Client: The target is a cAMP phosphodiesterase from Cyanophyceae, and the site is a helical surface mixing hydrophobic, polar and charged residues. The binder is a nanobody, with numbering sequential along each chain.

Target sequence: MVGGTVAGFRPQGLVFVPRPFPARLAAVLVGTLSLAPLPSLAQAAAAAKPASMELMNDLSLAAAVNTCELAVESKVPVQSAVLSTAKAITYVVTSRYGGQIGNTTKLQPEQIANGAIIQTVARVKQGCYGKLNATDKKFVDEVMADFEKQVKAQGKKK

Starting nanobody: EVQLVESGGGLVQPGGSLRLSCAASGFTFSVYAMSWVRQAPGKGLEWIGRISFDGSTSYNPSLESLVTISRDNSKNTLYLQMNSLRAEDTATYYCARTFLLGGSNPLEDIVYWGQGTTVTVSS

Structure prediction before any mutation:
């Protein structure tokens, strides 16, 4: 019953990569990957392969399961758990995968962390939301509403 | 309801220093990046800088040596420290909150604005 976070998440949930934003961000990042690993900036990550979307989906699922267990069983605020796991995901992507996700060029740590926050919160909403206290529900709803507002605003930039 | 209220503006002599504050309410302050923006009389908006949830900062290169942005998440307060002020720093200074996934264009990612506080640098 508490394990709703294990089975409730769908692969079509939030895409961690910033592709939901207008192509101007994606075009800049894609352009830097077109020819070969860059010598100076990519040199520190030259041996690293980009994090796959499958990996990012699994990391966000693990983060959501952990967040739900902490919030429901240990009364740790969802906000605190999500920020902690977003830092962990950011560490993995930057230290093991050159700061790259899928077809992107190197992302800044803040970009990785913010995407992780949204993806984890979306999975928490699909999973243990019904068991959360009012403060945690309000936080989850705030993050999802902010993301929906951003998607709508980006869709109007033609 | 998101509210951002700036304070600490006023008249200051050239070469002086000033610290502006922004009280935030109506959202989970500790999660969002925050920005300072200014608008000199008769001029466009000029982005000053941004601070992320973890305290990391990014500044407009032309202002970086003159300003320091900080935040106190326990007080839901954003700060702008300005030093060595000049007459050209006379402006209305705005506290601003970005979308969570901001970062491509500092001004275009801003969703909520304060009403601003006026700083006048005059000898």
């Amino acid at each position: 019953m508490v394990g709703g976070t294990v089975a409730g998440f769908r692969p079509q949930g939030l895409v961690f990569v910033p592709r939901p934003f207008p192509a101007r961000l994606a075009a800049v990042l894609v352009g830097t990957l077109s020819l070969a690993p860059l010598p100076s900036l990519a040199q520190a990550a030259a041996a690293a392969k980009p994090a796959s979307m499958e990996l990012m989906n699994d990391l966000s699922l693990a983060a959501a399961v952990n967040t739900c267990e902490l919030a429901v069983e240990s009364k740790v605020p969802v906000q605190s758990a999500v920020l902690s796991t977003a830092k962990a995901i950011t560490y993995v992507v930057t230290s093991r995968y050159g700061g790259q996700i899928g077809n992107t060029t190197k992302l800044q740590p803040e970009q990785i962390a913010n995407g992780a926050i949204i993806q984890t919160v979306a999975r928490v909403k699909q999973g243990c939301y019904g068991k959360l206290n009012a403060t945690d529900k309000k936080f989850v709803d705030e993050v999802m509403a902010d993301f929906e507002k951003q998607v709508k605003a980006q869709g109007k930039k033609k | 309801e998101v509210q951002l209220v700036e304070s600490g503006g006023g008249l200051v002599q050239p070469g002086g220093s000033l610290r502006l504050s922004c009280a935030a309410s109506g959202f989970t302050f500790s999660v969002y990046a925050m920005s300072w923006v200014r608008q000199a009389p008769g001029k466009g908006l000029e982005w000053i800088g941004r601070i992320s949830f973890d305290g990391s900062t990014s500044y407009n290169p032309s202002l970086e040596s003159l300003v320091t942005i900080s935040r106190d998440n326990s007080k839901n307060t954003l700060y702008l420290q300005m030093n060595s002020l000049r007459a050209e720093d006379t402006a209305t200074y705005y506290c601003a909150r970005t979308f969570l996934l901001g970062g491509s264009n500092p001004l275009e990612d801003i969703v909520y604005w304060g009403q601003g506080t006026t700083v006048t640098v005059s000898s």

Consultant: Every structure and outcome here is predicted, and none rests on a binding measurement. Each trial mutates the binder and is compared with the parent, the best design so far.

Client: What does p.Phe53Trp + p.Leu101Tyr + p.Ser104Trp do?

Consultant: It is predicted to destabilize the complex greatly. In the parent, CDR2's Phe53 rests against target Leu83, Lys87 and Ala113. In CDR3, Leu101 meets target Asn114, Ile118 and Phe147, while Ser104 has no lasting contact. The variant cannot be placed reliably. Crowding is plausible, since all three side chains grow.

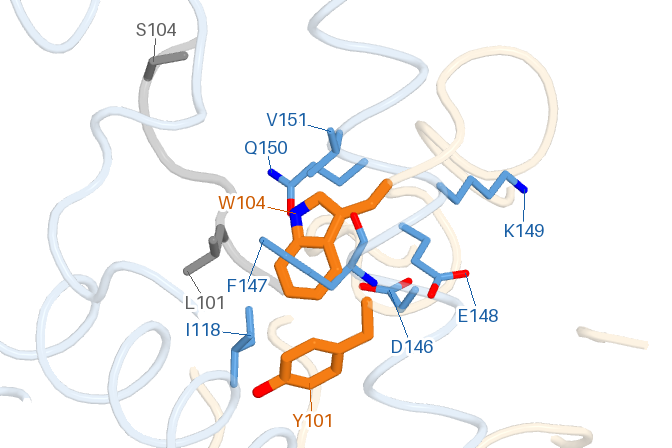
Mutations p.Leu101Tyr + p.Ser104Trp overlaid on the parent pose, with old side chains gray, new ones orange, and target residues including Ile118, Phe147 and Gln150 blue. Dashes in these pictures mark polar contacts in a single prediction; the description keeps to bonds found in a majority of the models.

Client: And p.Val31Tyr + p.Arg50Asn + p.Tyr112Asp?

Consultant: This is computed to be very unfavorable, with no dependable binding mode. The parent's Val31 sits against target Gln79, Leu83 and Phe139, its Arg50 forms a salt bridge with target Glu110, and its Tyr112 hydrogen-bonds to target Lys149. Added bulk or the missing positive charge could be responsible.

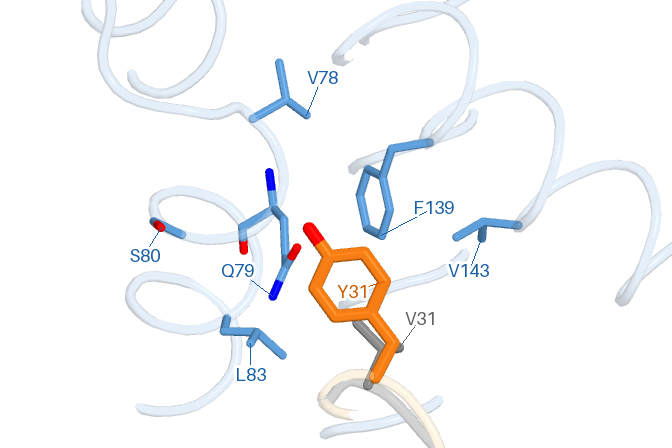
Mutation p.Val31Tyr on the parent pose, near target Gln79, Leu83 and Phe139.

Client: How does p.Phe53Leu fare alone?

Consultant: It is predicted to be very harmful. Leucine remains hydrophobic but lacks the ring lying against target Leu83, Lys87 and Ala113, and no clear pose emerges. Hydrophobicity alone seems insufficient here.

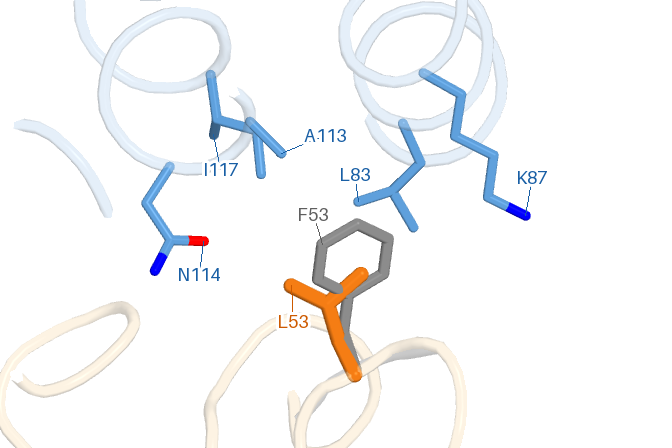
Mutation p.Phe53Leu on the parent pose, beside target Leu83, Lys87 and Ala113.

Client: What about p.Tyr32Arg + p.Phe53Leu + p.Glu108Asp?

Consultant: The set is predicted to destabilize the complex severely, leaving its geometry uncertain. In the parent, CDR1's Tyr32 hydrogen-bonds to target Glu142 and leans on Asp146, while CDR3's Glu108 pairs with target Lys157. The leucine mutation could suffice to explain this, so we learn little about the others.

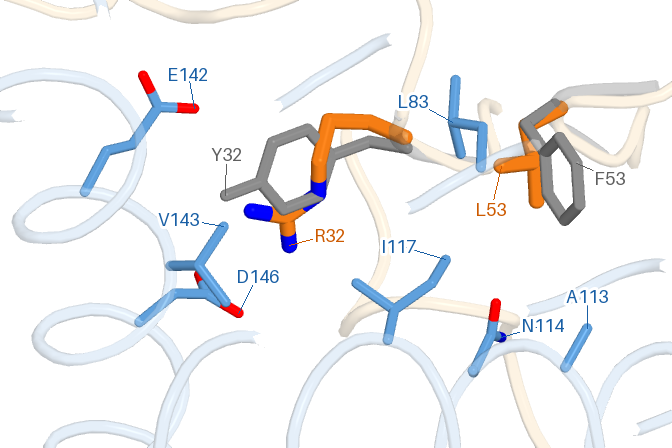
Mutations p.Tyr32Arg + p.Phe53Leu on the parent pose, with target Leu83, Glu142 and Asp146.

Client: What happens with p.Ala33Asn?

Consultant: It is computed to be highly unfavorable. Ala33 in CDR1 only grazes target Glu110, and the variant has no reliable placement. Asparagine may need more room, but the contacts do not explain the result.

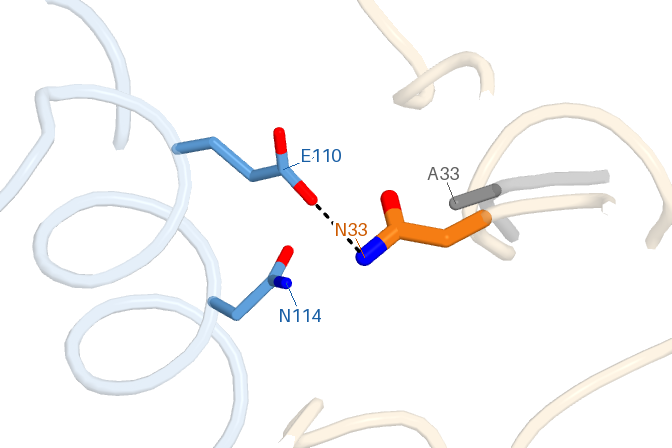
Mutation p.Ala33Asn with target Glu110 and Asn114.

Client: And next door, p.Tyr32Thr?

Consultant: That is predicted to be very harmful too, and the binder finds no convincing position. Threonine keeps a hydroxyl but probably cannot reach target Glu142 or cover Asp146 as the tyrosine does.

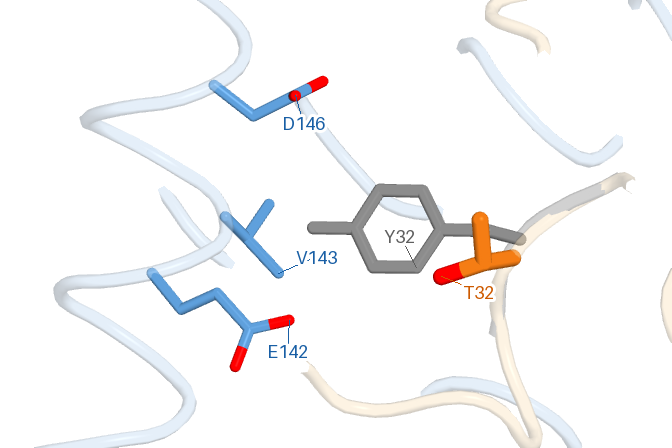
Mutation p.Tyr32Thr on the parent pose, near target Glu142, Val143 and Asp146.

Client: How about p.Ser30Lys + p.Arg50Leu + p.Phe53Arg?

Consultant: Together they are predicted to destabilize the complex greatly. They replace the binder's hydrogen-bond partner for target Gln79, its salt-bridge partner for target Glu110 and its ring beside target Ala113. No trustworthy pose results, and no single mutation can be blamed.

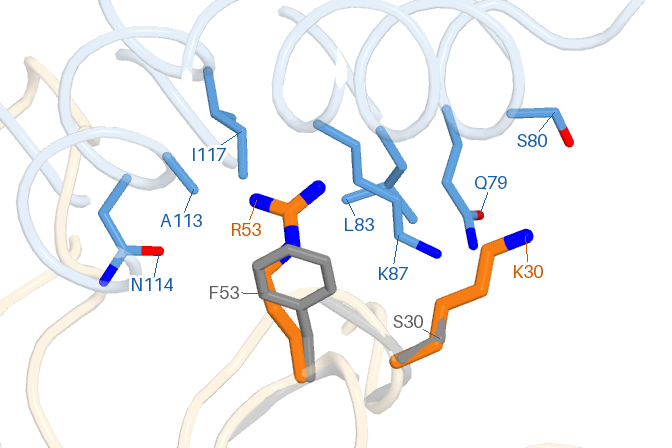
Mutations p.Ser30Lys + p.Phe53Arg on the parent pose, with target Gln79, Leu83 and Ala113.

Client: What does p.Arg97His do?

Consultant: It is computed to be strongly unfavorable. Arg97 in CDR3 forms a salt bridge with target Asp146. Histidine is shorter and mostly neutral, so losing that pairing may be why the variant lacks a settled pose.

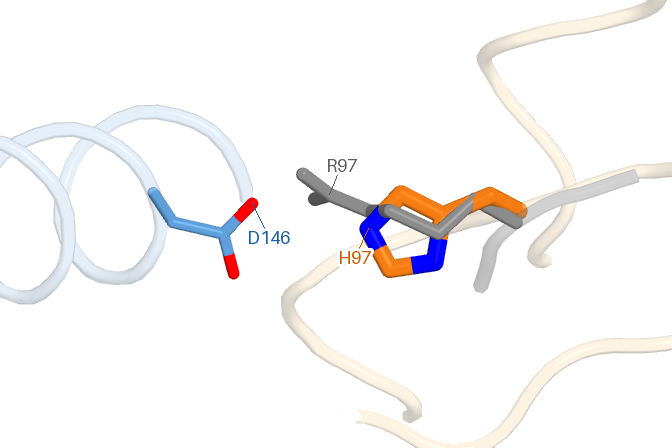
Mutation p.Arg97His on the parent pose, beside target Asp146.

Client: And p.Phe27Tyr + p.Thr28Asn + p.Leu101Tyr?

Consultant: This trial is predicted to be very harmful, with no credible placement. The parent's Phe27 just brushes target Glu142, but its Thr28 hydrogen-bonds to that glutamate through both backbone and side chain. Disturbing those bonds could matter, as could forcing tyrosine against target Ile118 and Phe147.

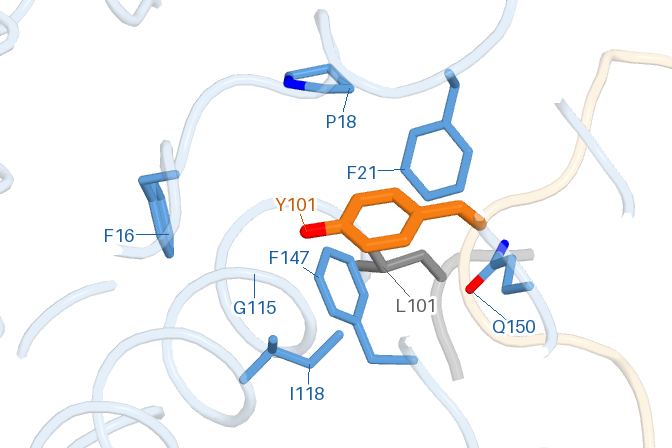
Mutation p.Leu101Tyr on the parent pose, near target Ile118, Phe147 and Gln150.

Client: What about p.Val31Ile + p.Ser104Gly + p.Val111Ala?

Consultant: This combination is predicted to stabilize the complex, and it becomes the parent. Binder Ile31 keeps valine's contacts with target Leu83 and Phe139 but drops Gln79. Binder Gly104, like the serine, has no steady partner, and Ala111 only skims target Lys149, where valine packed. Binder Phe53 also loses target Leu83, and binder Phe99 loses target Ala153. Isoleucine may fill its hydrophobic patch better, but the contacts do not explain the gain, and the credit cannot be divided.

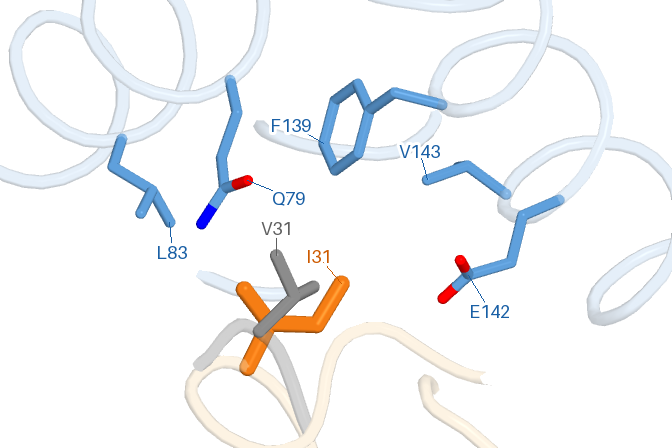
Mutation p.Val31Ile with target Gln79, Leu83 and Phe139.

Client: On that parent, how is p.Phe27Tyr + p.Ile31Thr + p.Phe99Glu?

Consultant: It is computed to be very unfavorable, and the pose is unresolved. Threonine would bring a polar group to target Leu83 and Phe139, while glutamate replaces a CDR3 ring lying along target Lys149 and Gln150. Lost nonpolar packing is a likely cause.

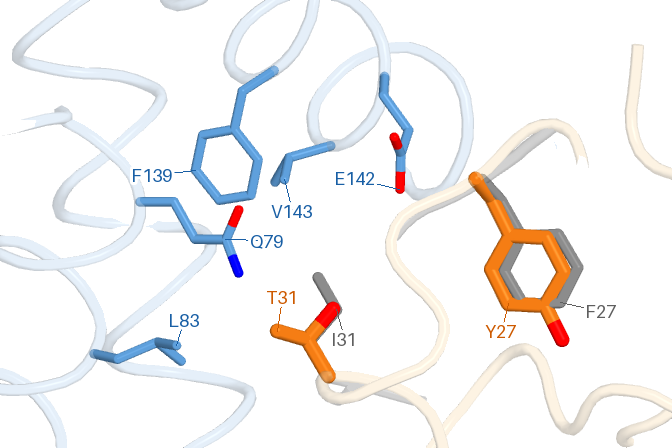
Mutations p.Phe27Tyr + p.Ile31Thr on the parent pose, with target Leu83, Phe139 and Glu142.

Client: And p.Phe53Lys?

Consultant: It is predicted to stabilize the complex greatly and is carried forward. The parent's Phe53 packs only against target Ala113, whereas lysine hydrogen-bonds to target Asn114. A long, flexible chain ending in a donor seems to suit this spot, and leucine offers no such group. Arginine does, but it came with other mutations in an earlier parent.

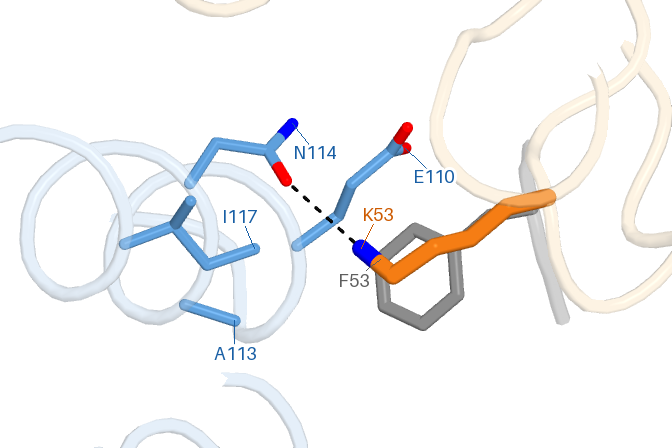
Mutation p.Phe53Lys with target Glu110, Ala113 and Asn114.

Client: What does p.Ser56Thr + p.Thr98His + p.Glu108Asp do?

Consultant: These are predicted to be helpful together, giving a new parent. Binder position 56 has no steady contact before or after, and position 98 still only grazes target Asp146. The shorter Asp108 gives up the salt bridge to target Lys157, which therefore looks dispensable. The contacts leave the improvement unexplained.

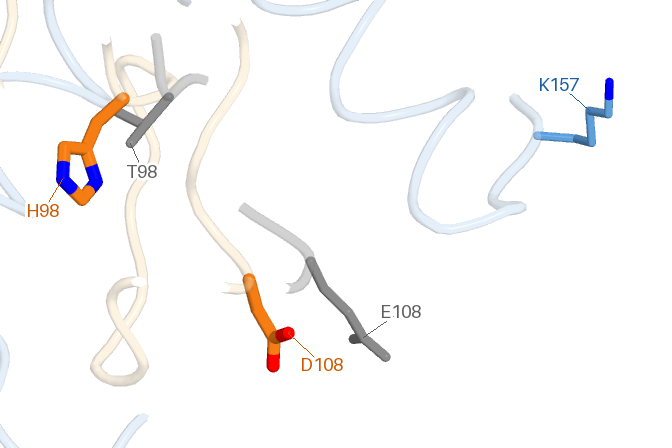
Mutations p.Thr98His + p.Glu108Asp with target Lys157.

Client: How does p.Tyr32Phe + p.Arg50Asn + p.Phe99Ile fare?

Consultant: It is predicted to be very harmful, yielding no reliable pose. The binder loses the hydroxyl that bonds to target Glu142, the charge that pairs with Glu110 and the ring against Lys149 and Gln150. Any of these could matter.

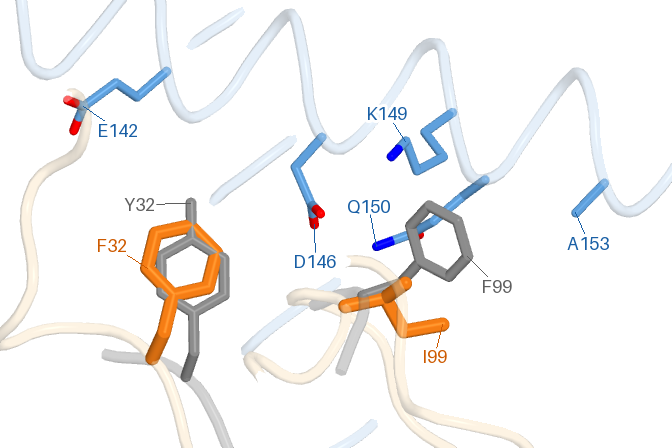
Mutations p.Tyr32Phe + p.Phe99Ile with target Glu142, Asp146, Lys149 and Gln150.

Client: And p.Ser30Arg + p.Thr56Leu + p.Arg97His?

Consultant: The trio is computed to be highly unfavorable, with uncertain placement. The parent's Ser30 hardly reaches target Gln79, and its Thr56 has no regular partner. Losing the bridge from binder Arg97 to target Asp146 is the likeliest cause, given that mutation's earlier result alone.

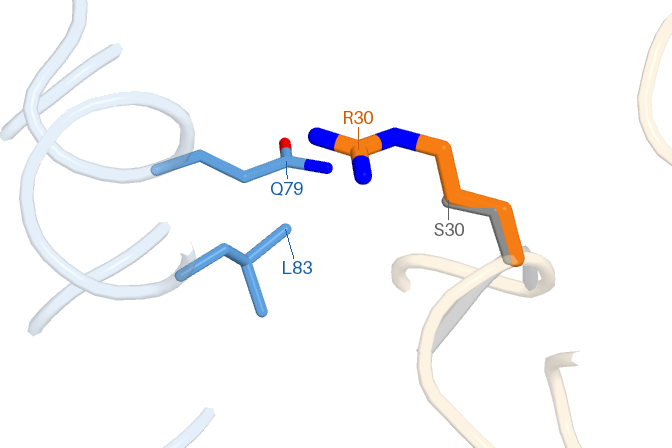
Mutation p.Ser30Arg on the parent pose, near target Gln79 and Leu83.

Client: What about p.Tyr32Arg by itself?

Consultant: It is predicted to destabilize the complex greatly. Tyrosine hydrogen-bonds to target Glu142 and lies against both it and Asp146. Arginine forms salt bridges with both, yet binder Leu100 loses its backbone hydrogen bond to target Asp146 and its packing against Val143 and Asp146. The new charge pairs apparently cannot make up for the missing ring and the disturbed CDR3.

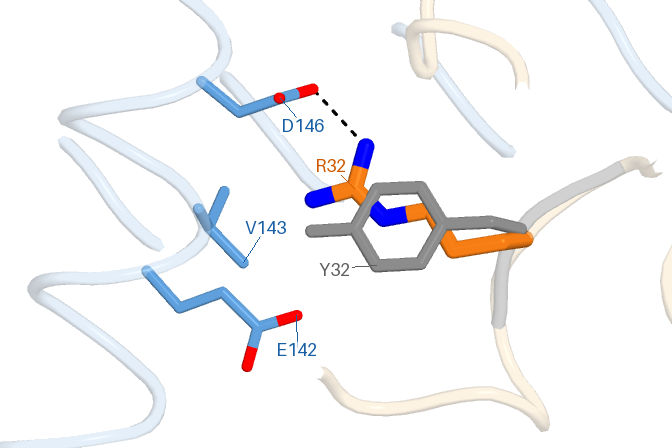
Mutation p.Tyr32Arg with target Glu142, Val143 and Asp146.

Client: And p.Tyr32Arg + p.Lys53Asn + p.Leu107Phe?

Consultant: This is computed to be very unfavorable. Binder Arg32 again bridges to target Glu142 and Asp146. Binder Asn53 loses lysine's bond to target Asn114 and merely brushes Leu83, while binder position 107 still has no steady contact.

The pose shifts: binder Phe99 trades target Lys149 for Asp146 and Phe147, and binder Leu101 gains target Glu110. The binder also loses Arg50's salt bridge and Leu100's backbone bond to target Asn114. The new contacts seem a poor exchange for those polar anchors.

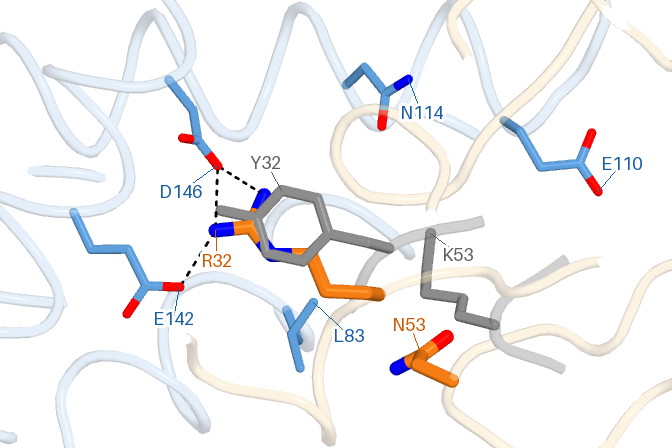
Mutations p.Tyr32Arg + p.Lys53Asn with target Leu83, Asn114, Glu142 and Asp146.

Client: Which design is best overall?

Consultant: The one carrying p.Val31Ile + p.Phe53Lys + p.Ser56Thr + p.Thr98His + p.Ser104Gly + p.Glu108Asp + p.Val111Ala. It is computed to be far more favorable than the start, with a confidently modelled interface.

Its sequence: EVQLVESGGGLVQPGGSLRLSCAASGFTFSIYAMSWVRQAPGKGLEWIGRISKDGTTSYNPSLESLVTISRDNSKNTLYLQMNSLRAEDTATYYCARHFLLGGGNPLDDIAYWGQGTTVTVSS

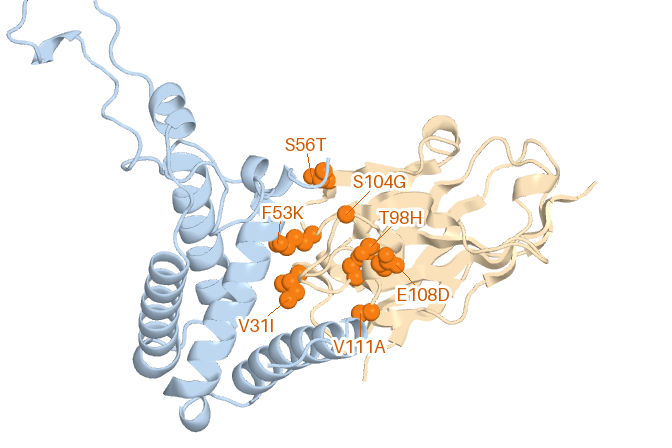
The whole final complex, with the target pale blue, the binder pale orange and side chains that differ from the start as orange spheres.

Client: So what does this target want from a binder?

Consultant: The predictions favor polar anchors around snug hydrophobic packing. In CDR1, Thr28 and Tyr32 hydrogen-bond to target Glu142, and the binder's Ile31 covers target Leu83 and Phe139. In CDR2, Arg50 pairs with target Glu110, and the binder's Lys53, the only gain traced to one mutation, bonds to target Asn114.

In CDR3, Arg97 pairs with target Asp146, and the binder's aromatic Phe99 lies along target Lys149 and Gln150. Binder Leu100 and Leu101 supply aliphatic packing against target Ile118, Val143 and Phe147, plus backbone bonds to Asn114, Asp146 and Gln150.

The predictions argue against threonine or arginine at binder position 32, asparagine at 33, leucine at 53 and histidine at 97. Replacing Arg50 or Phe99, or putting tyrosine at 31 or 101, also looks risky, though that evidence comes only from combinations. They favor preserving CDR3's backbone bonds and packing over adding salt bridges at their expense.